Interviewer: The target, a gammaproteobacterial RNA 3'-terminal-phosphate cyclase, has this sequence: MSAEKVAHQLASEAKRYLASPAAVGEYLADQLILPLALAGDGSFTVAKTSAHLLTNIAVVEQFLPVRFSCEPLDGGYLIQVRG

The starting nanobody, numbered sequentially along its chain, is: QVQLQESGGGLVQAGGSLRLSCAASERIFSKYTMGWFRQGPGKEREFAAAIRRRDDTTYYADSVKGRFTISRDNDKNTVYLQMNSLKPDDTAVYYCAATRSDSDPEVRFKVMYRYWGQGTQVTVSS

This is the structural model for those sequences.
């Protein structure tokens, strides 16, 4: 598979991902936890939580002076951080 | 303005028992899954037990399973934590908490809990 084909496939996947009813999918949500904690501010929504996401939050809270909140919404959850 | 209030903490010898109570407002008790967390000296607040609102399914941390029992009394809007065979490692401040989540693994994570009591101290002497 050519590099151009791989790049196009990744761009397509990212577009589909961002257009989903939830603002952020499970993969990206996991990746956002540490950056949001370092910024000390921010939020995103997910369609559902996972053990991996919740564990990631718990671990980050042990090492950084931040707290996350997870509020149910219609059709998902709002994840927020506070410094 | 207190929406969850723990009681029943105290000093007990290893091998002993205590029963903790958590009185909740009717609004919280009727709509939320109730749980207990604990924070030992120098440790992070950790999950101990929860009881699901809709069907009373119970969840326990491995460290307390078989020794602790969570239950509730709907007439009193109260959740109980019966703690048996207590060990010095059970020494902690115990917090009652409430969440709208009703699924495993969500009920085990403190981030899912919106309302928290002020805590009650349990000290287990050797």
């Amino acid at each position: 598979m050519s590099a151009e084909k791989v790049a196009h496939q990744l761009a397509s996947e990212a577009k589909r991902y961002l257009a989903s009813p939830a603002a952020v999918g499970e993969y990206l949500a996991d990746q956002l936890i540490l950056p949001l904690a370092l910024a000390g501010d921010g939020s995103f929504t997910v369609a559902k939580t996972s053990a991996h996401l919740l564990t990631n939050i718990a671990v980050v809270e042990q090492f950084l002076p931040v707290r996350f909140s997870c509020e149910p919404l219609d059709g998902g959850y709002l994840i927020q951080v506070r410094g | 303005q207190v929406q969850l209030q723990e009681s029943g903490g105290g000093l007990v010898q290893a091998g002993g028992s205590l029963r903790l109570s958590c009185a909740a407002s009717e609004r919280i008790f009727s709509k939320y899954t109730m749980g207990w967390f604990r924070q030992g000296p120098g440790k992070e607040r950790e999950f101990a037990a929860a009881i699901r609102r809709r069907d009373d399914t119970t969840y326990y941390a491995d460290s307390v399973k078989g020794r602790f029992t969570i239950s509730r009394d709907n007439d009193k809007n109260t959740v109980y934590l019966q703690m048996n065979s207590l060990k010095p490692d059970d020494t902690a401040v115990y917090y009652c908490a409430a969440t709208r989540s009703d699924s495993d693994p969500e009920v085990r994570f403190k981030v899912m809990y919106r309302y928290w009591g002020q805590g009650t101290q349990v000290t287990v002497s050797s």

Where do they meet?

Designer: Mainly where the binder's CDR3 loop covers a target helix bearing Ala51, Leu54, Thr55 and Ile57, strand residues Phe68 to Pro72 and Tyr77, and loop residue Thr49. Residues numbered 100 and above are all in that CDR3. Every structure and outcome here is computed, not measured.

Interviewer: Binder Val111 rests against target Ile57, Phe68 and Ser69. What does valine 111 to tryptophan do to binding?

Designer: Predicted binding is reduced, and no reliable pose emerges. Tryptophan may be too bulky between helix and strand. The starting design remains the template, our best so far.

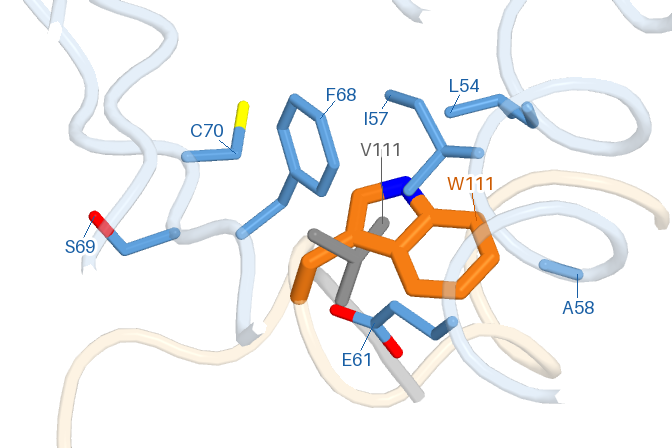
Valine 111 to tryptophan near target Ile57 and Phe68, with the old side chain gray, the new orange and target residues blue. Dashes in these pictures mark polar contacts in a single prediction; the text follows the consensus of the predictions, so the two can differ.

Interviewer: Phe109 touches target Leu54 and Thr55, while Met112 touches Leu54, Cys70 and Tyr77. Does phenylalanine 109 to glutamate with methionine 112 to leucine match, exceed or fall short of the template?

Designer: It falls short in the prediction, with no dependable pose. A charge against Leu54 could be costly, but the mutations can't be separated.

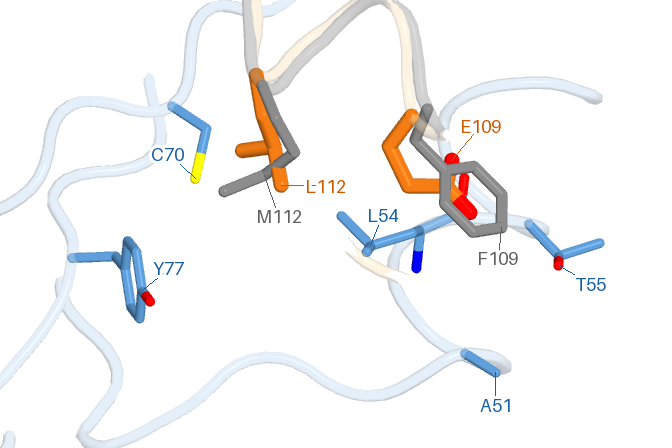
Glutamate 109 and leucine 112, overlaid on the earlier pose, near target Leu54, Thr55 and Cys70.

Interviewer: Glu106 hydrogen-bonds to target Thr49 and Tyr77. Is binding better after glutamate 106 to phenylalanine?

Designer: No, it's predicted to be worse, and the placement is uncertain. Phenylalanine's ring cannot replace those bonds.

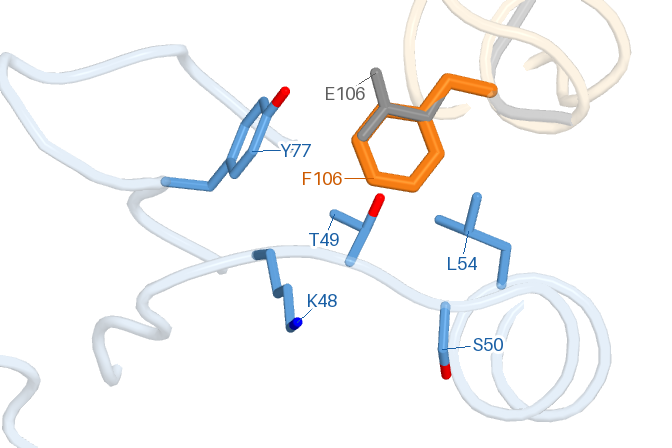
Glutamate 106 to phenylalanine, overlaid on the earlier pose, near target Thr49 and Tyr77.

Interviewer: Does phenylalanine 109 to serine, at the contact with target Leu54 and Thr55, hurt or help?

Designer: It hurts predicted binding, leaving no convincing pose. Serine is probably too small to cover the helix.

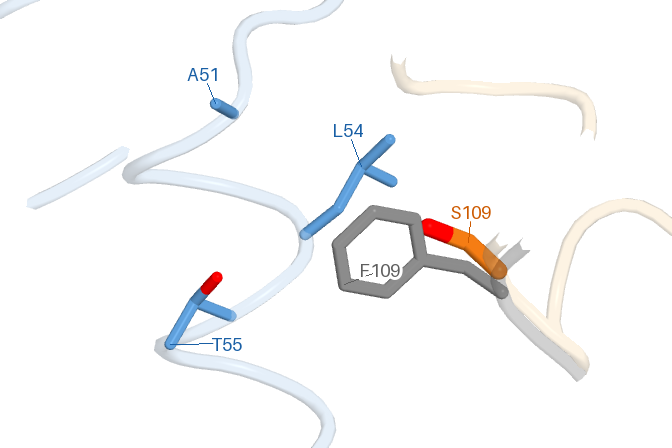
Phenylalanine 109 to serine beside target Leu54 and Thr55.

Interviewer: Ser103 has no stable contact. Does serine 103 to phenylalanine, with phenylalanine 109 to leucine on the helix, sacrifice binding strength?

Designer: Computed strength drops, and the pose is unresolved. Losing the ring at 109 may matter, though either mutation could be responsible.

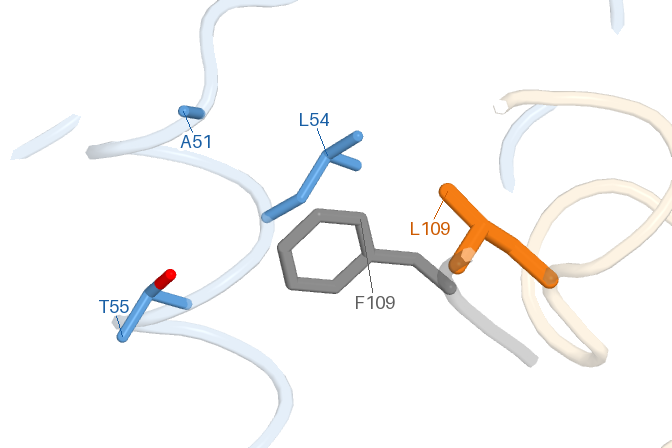
Phenylalanine 109 to leucine beside target Leu54 and Thr55.

Interviewer: Lys110 sits near target Arg67, another positive charge. What follows from lysine 110 to aspartate?

Designer: Predicted binding is essentially unaltered, so the template stays. Aspartate lies near target Glu61, apparently trading one repulsion for another.

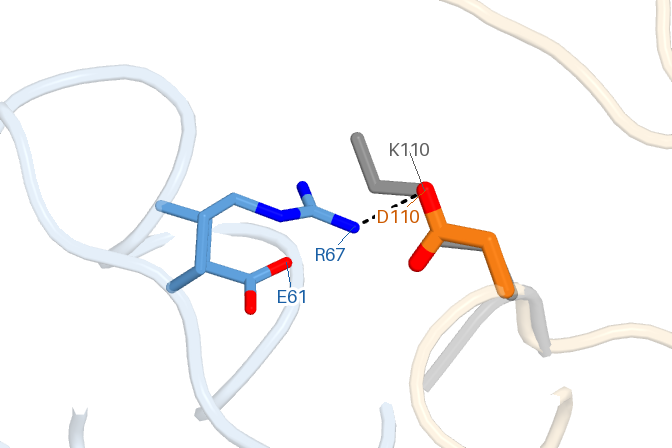
Lysine 110 to aspartate, with target Glu61 and Arg67.

Interviewer: The binder's Thr57, in CDR2, makes no lasting contact. How does threonine 57 to arginine compare with the template?

Designer: It retains about the same modelled binding and isn't kept. Arginine finds no steady partner either.

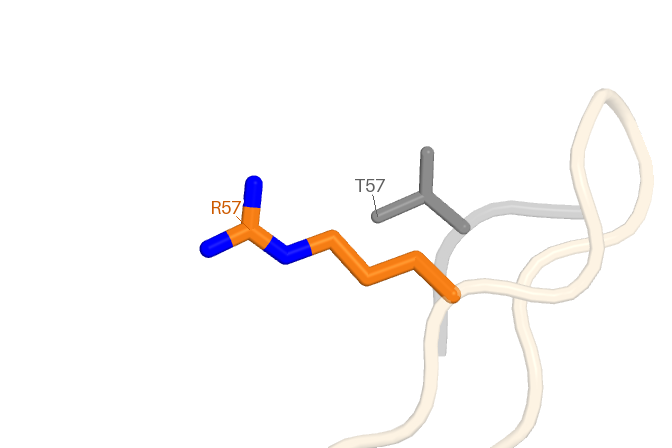
Threonine 57 to arginine, with no target residue close enough to draw.

Interviewer: Pro105 touches target Ala51. Is binding better after proline 105 to tyrosine?

Designer: Better, yes, by prediction, and this becomes the template. Tyrosine lies against target Thr49, Ser50, Ala51 and Leu54, and hydrogen-bonds to Thr49, including its backbone. Wider coverage with polar anchoring probably explains the gain. Lys110 also no longer sits near Arg67.

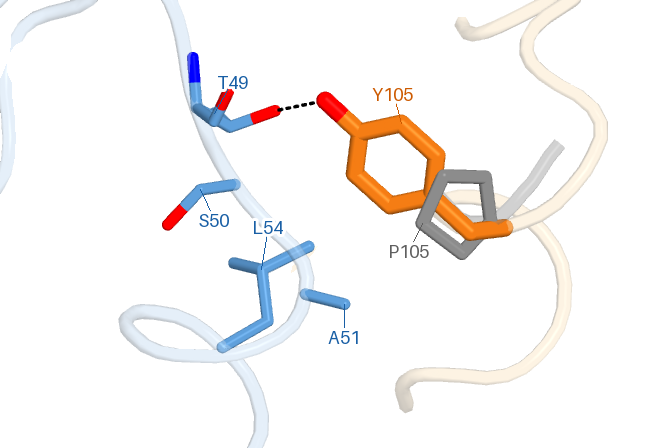
Proline 105 to tyrosine against target Thr49, Ser50, Ala51 and Leu54.

Interviewer: Lys110 now grazes target Glu61, and Phe109 still covers Leu54 and Thr55. Does phenylalanine 109 to leucine with lysine 110 to tyrosine hurt or help?

Designer: It hurts predicted binding badly, with no trustworthy pose. Both variants carrying Leu109 lose ground, but neither isolates it.

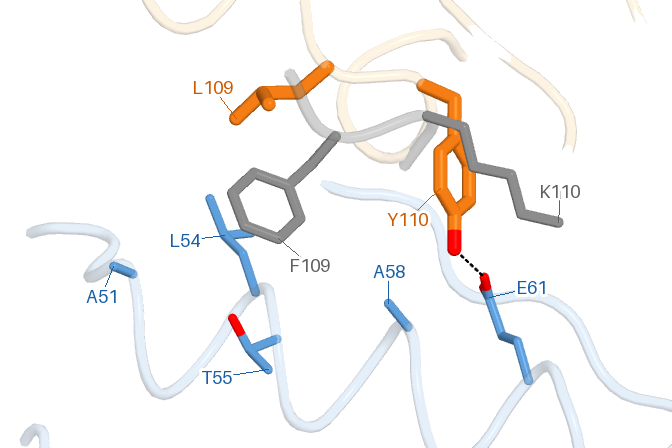
Leucine 109 and tyrosine 110 near target Leu54, Thr55 and Glu61.

Interviewer: Tyr105 bonds to target Thr49, and Val111 contacts Ile57 and the strand. Does tyrosine 105 to phenylalanine with valine 111 to threonine sacrifice strength?

Designer: Yes, a great deal in the prediction, and no clear pose remains. One mutation removes a bonding hydroxyl and the other puts a hydroxyl in greasy surroundings. Either could be costly.

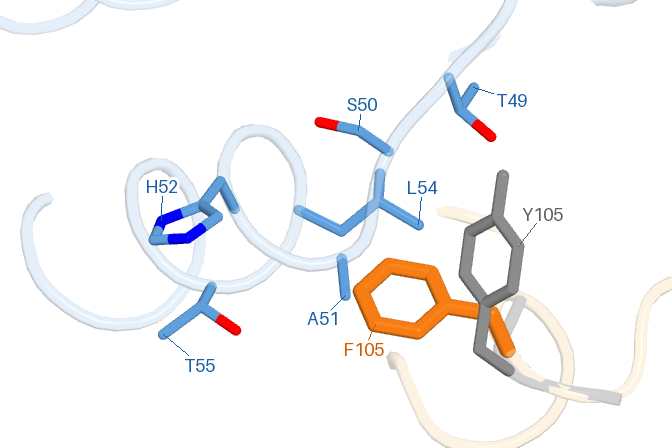
Tyrosine 105 to phenylalanine, overlaid on the earlier pose, near target Thr49 and Ala51.

Interviewer: What comes of valine 111 to methionine, at the contact with target Ile57, Phe68 and Ser69?

Designer: Reduced binding is predicted. Methionine reaches target Leu54, Ile57, Phe68, Cys70 and Ile79, and its backbone bonds to Cys70's. Those contacts don't explain the loss.

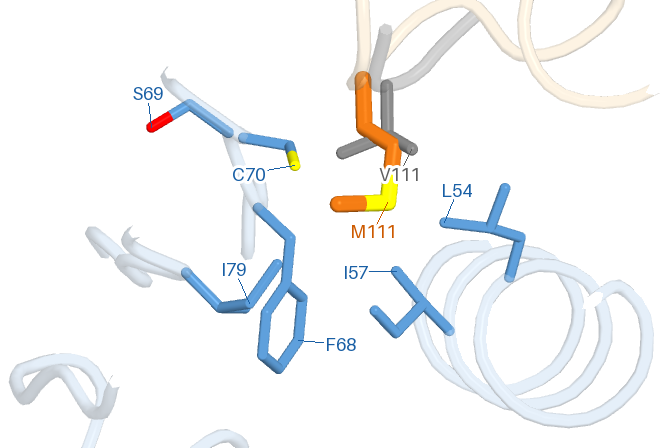
Valine 111 to methionine among target Leu54, Ile57, Phe68, Cys70 and Ile79.

Interviewer: Ser103 still lacks a steady partner. Where does serine 103 to lysine stand against the template?

Designer: It exceeds the template's predicted binding and replaces it. Lysine hydrogen-bonds to target Tyr77, probably thanks to its reach, and binder Arg100 gains a salt bridge with target Glu71.

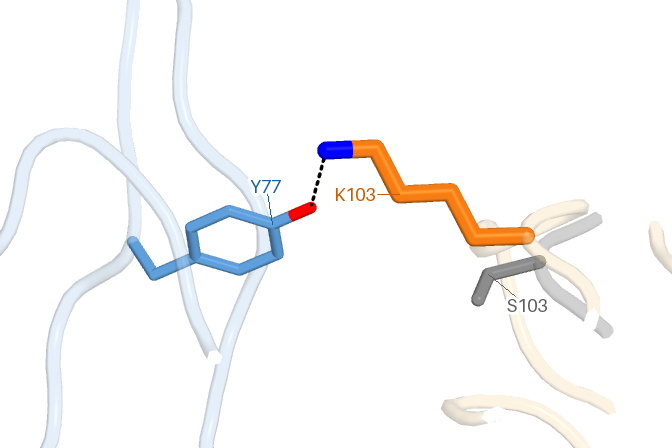
Serine 103 to lysine beside target Tyr77.

Interviewer: Is binding better with phenylalanine 109 to asparagine, over target Leu54 and Thr55?

Designer: No, it's predicted to be far worse. Asparagine keeps only Leu54, and Lys103 loses its bond to Tyr77. A small polar group seems a poor substitute for the ring.

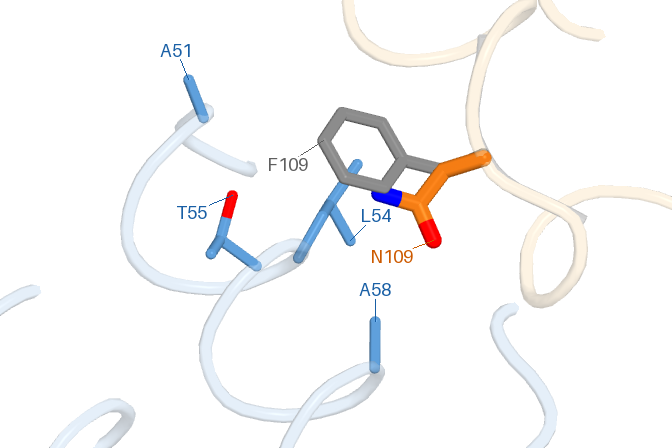
Phenylalanine 109 to asparagine near target Leu54 and Thr55.

Interviewer: Ser101 just brushes target Pro72. Does serine 101 to asparagine hurt or help?

Designer: It hurts computed binding severely, with no settled pose. So faint a contact doesn't explain that, though the serine might support the loop's shape.

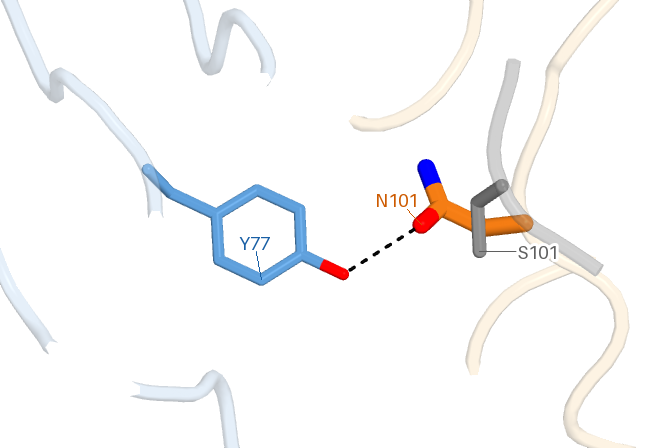
Serine 101 to asparagine near target Tyr77.

Interviewer: Val111 now touches target Ile57, Phe68, Ser69 and Cys70, with a backbone bond to Cys70. Does valine 111 to proline sacrifice strength?

Designer: Yes, heavily, in the model. The backbone bond survives, but proline contacts only Phe68 and Ser69, and Arg100 swaps target Glu71 for Asp74. The rigid ring may reshape the loop.

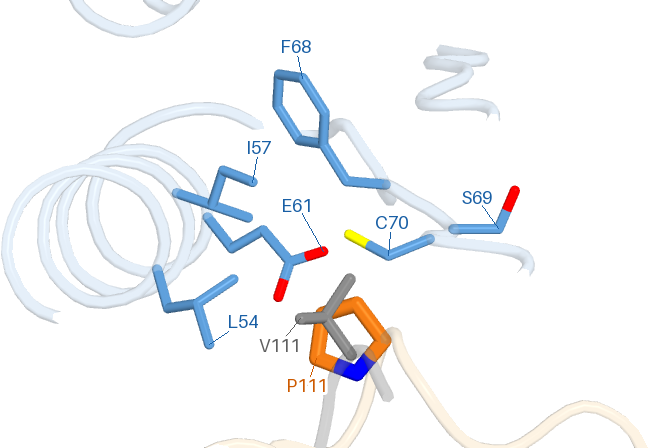
Valine 111 to proline near target Ile57, Phe68, Ser69 and Cys70.

Interviewer: At those same helix and strand contacts, what results from phenylalanine 109 to tyrosine with valine 111 to methionine?

Designer: Enhanced predicted binding, making this the template. Tyrosine keeps target Leu54 and Thr55 and adds a hydrogen bond to Thr55. Methionine touches Leu54, Ile57, Ala58 and Ser69, preserving the Cys70 backbone bond. Met112 gains target Pro72, while Arg100 loses its salt bridge. Methionine alone lowered predicted binding on an earlier template, but tyrosine never appears alone, so the credit goes to the pair.

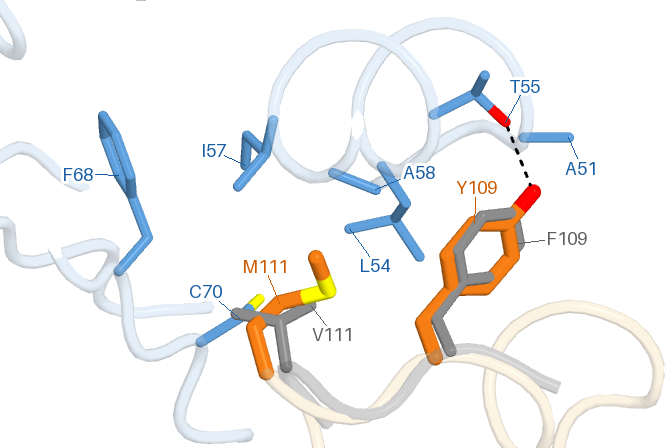
Tyrosine 109 and methionine 111 against target Leu54, Thr55, Ile57 and Cys70.

Interviewer: Tyr105 spans target Thr49 to Ala51 and Leu54. Does tyrosine 105 to arginine keep pace with the template?

Designer: It falls far short in the prediction. Arginine touches only Ser50 and Ala51, losing the Thr49 bonds. A new salt bridge from Lys110 to target Glu61 apparently cannot compensate.

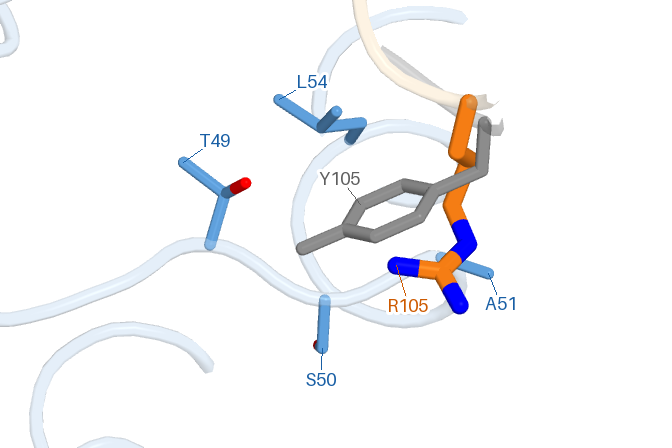
Tyrosine 105 to arginine near target Thr49, Ser50 and Ala51.

Interviewer: Glu106 bonds to target Thr49 and Tyr77 and leans on Leu54. Is binding better after glutamate 106 to threonine?

Designer: No, much worse binding is expected. Threonine only skims Thr49 and Leu54, and is probably too short to bridge the two bonding partners.

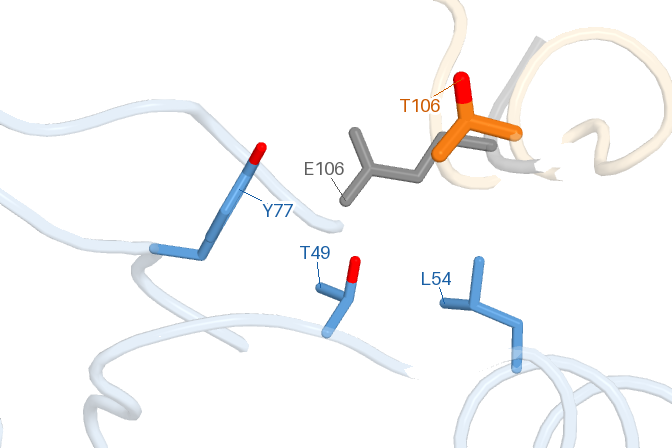
Glutamate 106 to threonine near target Thr49, Leu54 and Tyr77.

Interviewer: Tyr109 covers target Leu54 and Thr55 and bonds to the latter. Does tyrosine 109 to glutamine hurt or help?

Designer: It hurts predicted binding greatly. Only the Leu54 contact remains, suggesting that a polar tip needs the ring beneath it.

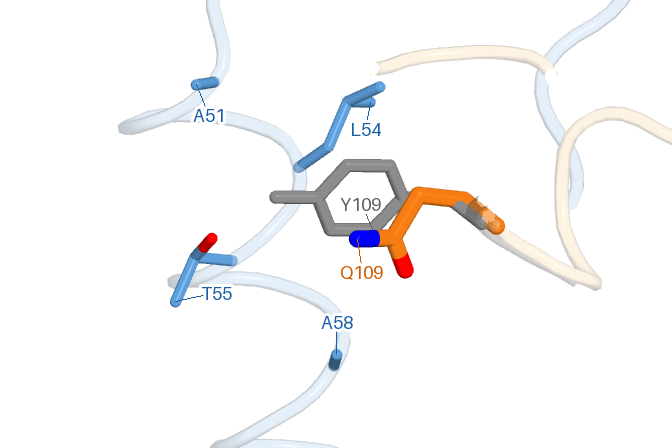
Tyrosine 109 to glutamine near target Leu54 and Thr55.

Interviewer: Which design comes out best?

Designer: The one carrying Lys103, Tyr105, Tyr109 and Met111: QVQLQESGGGLVQAGGSLRLSCAASERIFSKYTMGWFRQGPGKEREFAAAIRRRDDTTYYADSVKGRFTISRDNDKNTVYLQMNSLKPDDTAVYYCAATRSDKDYEVRYKMMYRYWGQGTQVTVSS

Its predicted binding is far better than the starting design's, with moderate confidence in the interface.

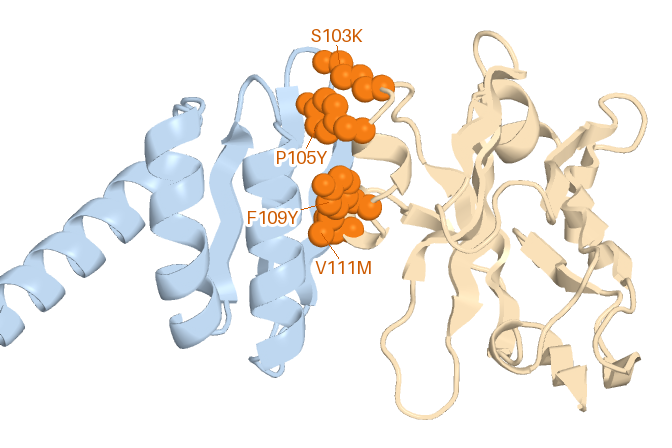
The final complex, with the target pale blue, the binder pale orange and the mutated side chains as orange spheres.

Interviewer: What does this target want from a binder?

Designer: The predictions favor nonpolar cover around target Leu54, edged with hydrogen bonds. That means tyrosine at binder 105 for Thr49, glutamate at 106 bridging Thr49 and Tyr77, and an aromatic ring at 109, with tyrosine also bonding to Thr55. Position 111 suits a medium hydrophobic side chain, with methionine favored only in the variant that also has Tyr109. Met112 and Arg114 hold the target's strands, the latter through a salt bridge to Glu71. Lysine is favored at 103, although its Tyr77 bond isn't evident in the final model.

The predictions argue against non-aromatic residues at 109, tryptophan or proline at 111, arginine at 105, asparagine at 101, and giving up the glutamate at 106.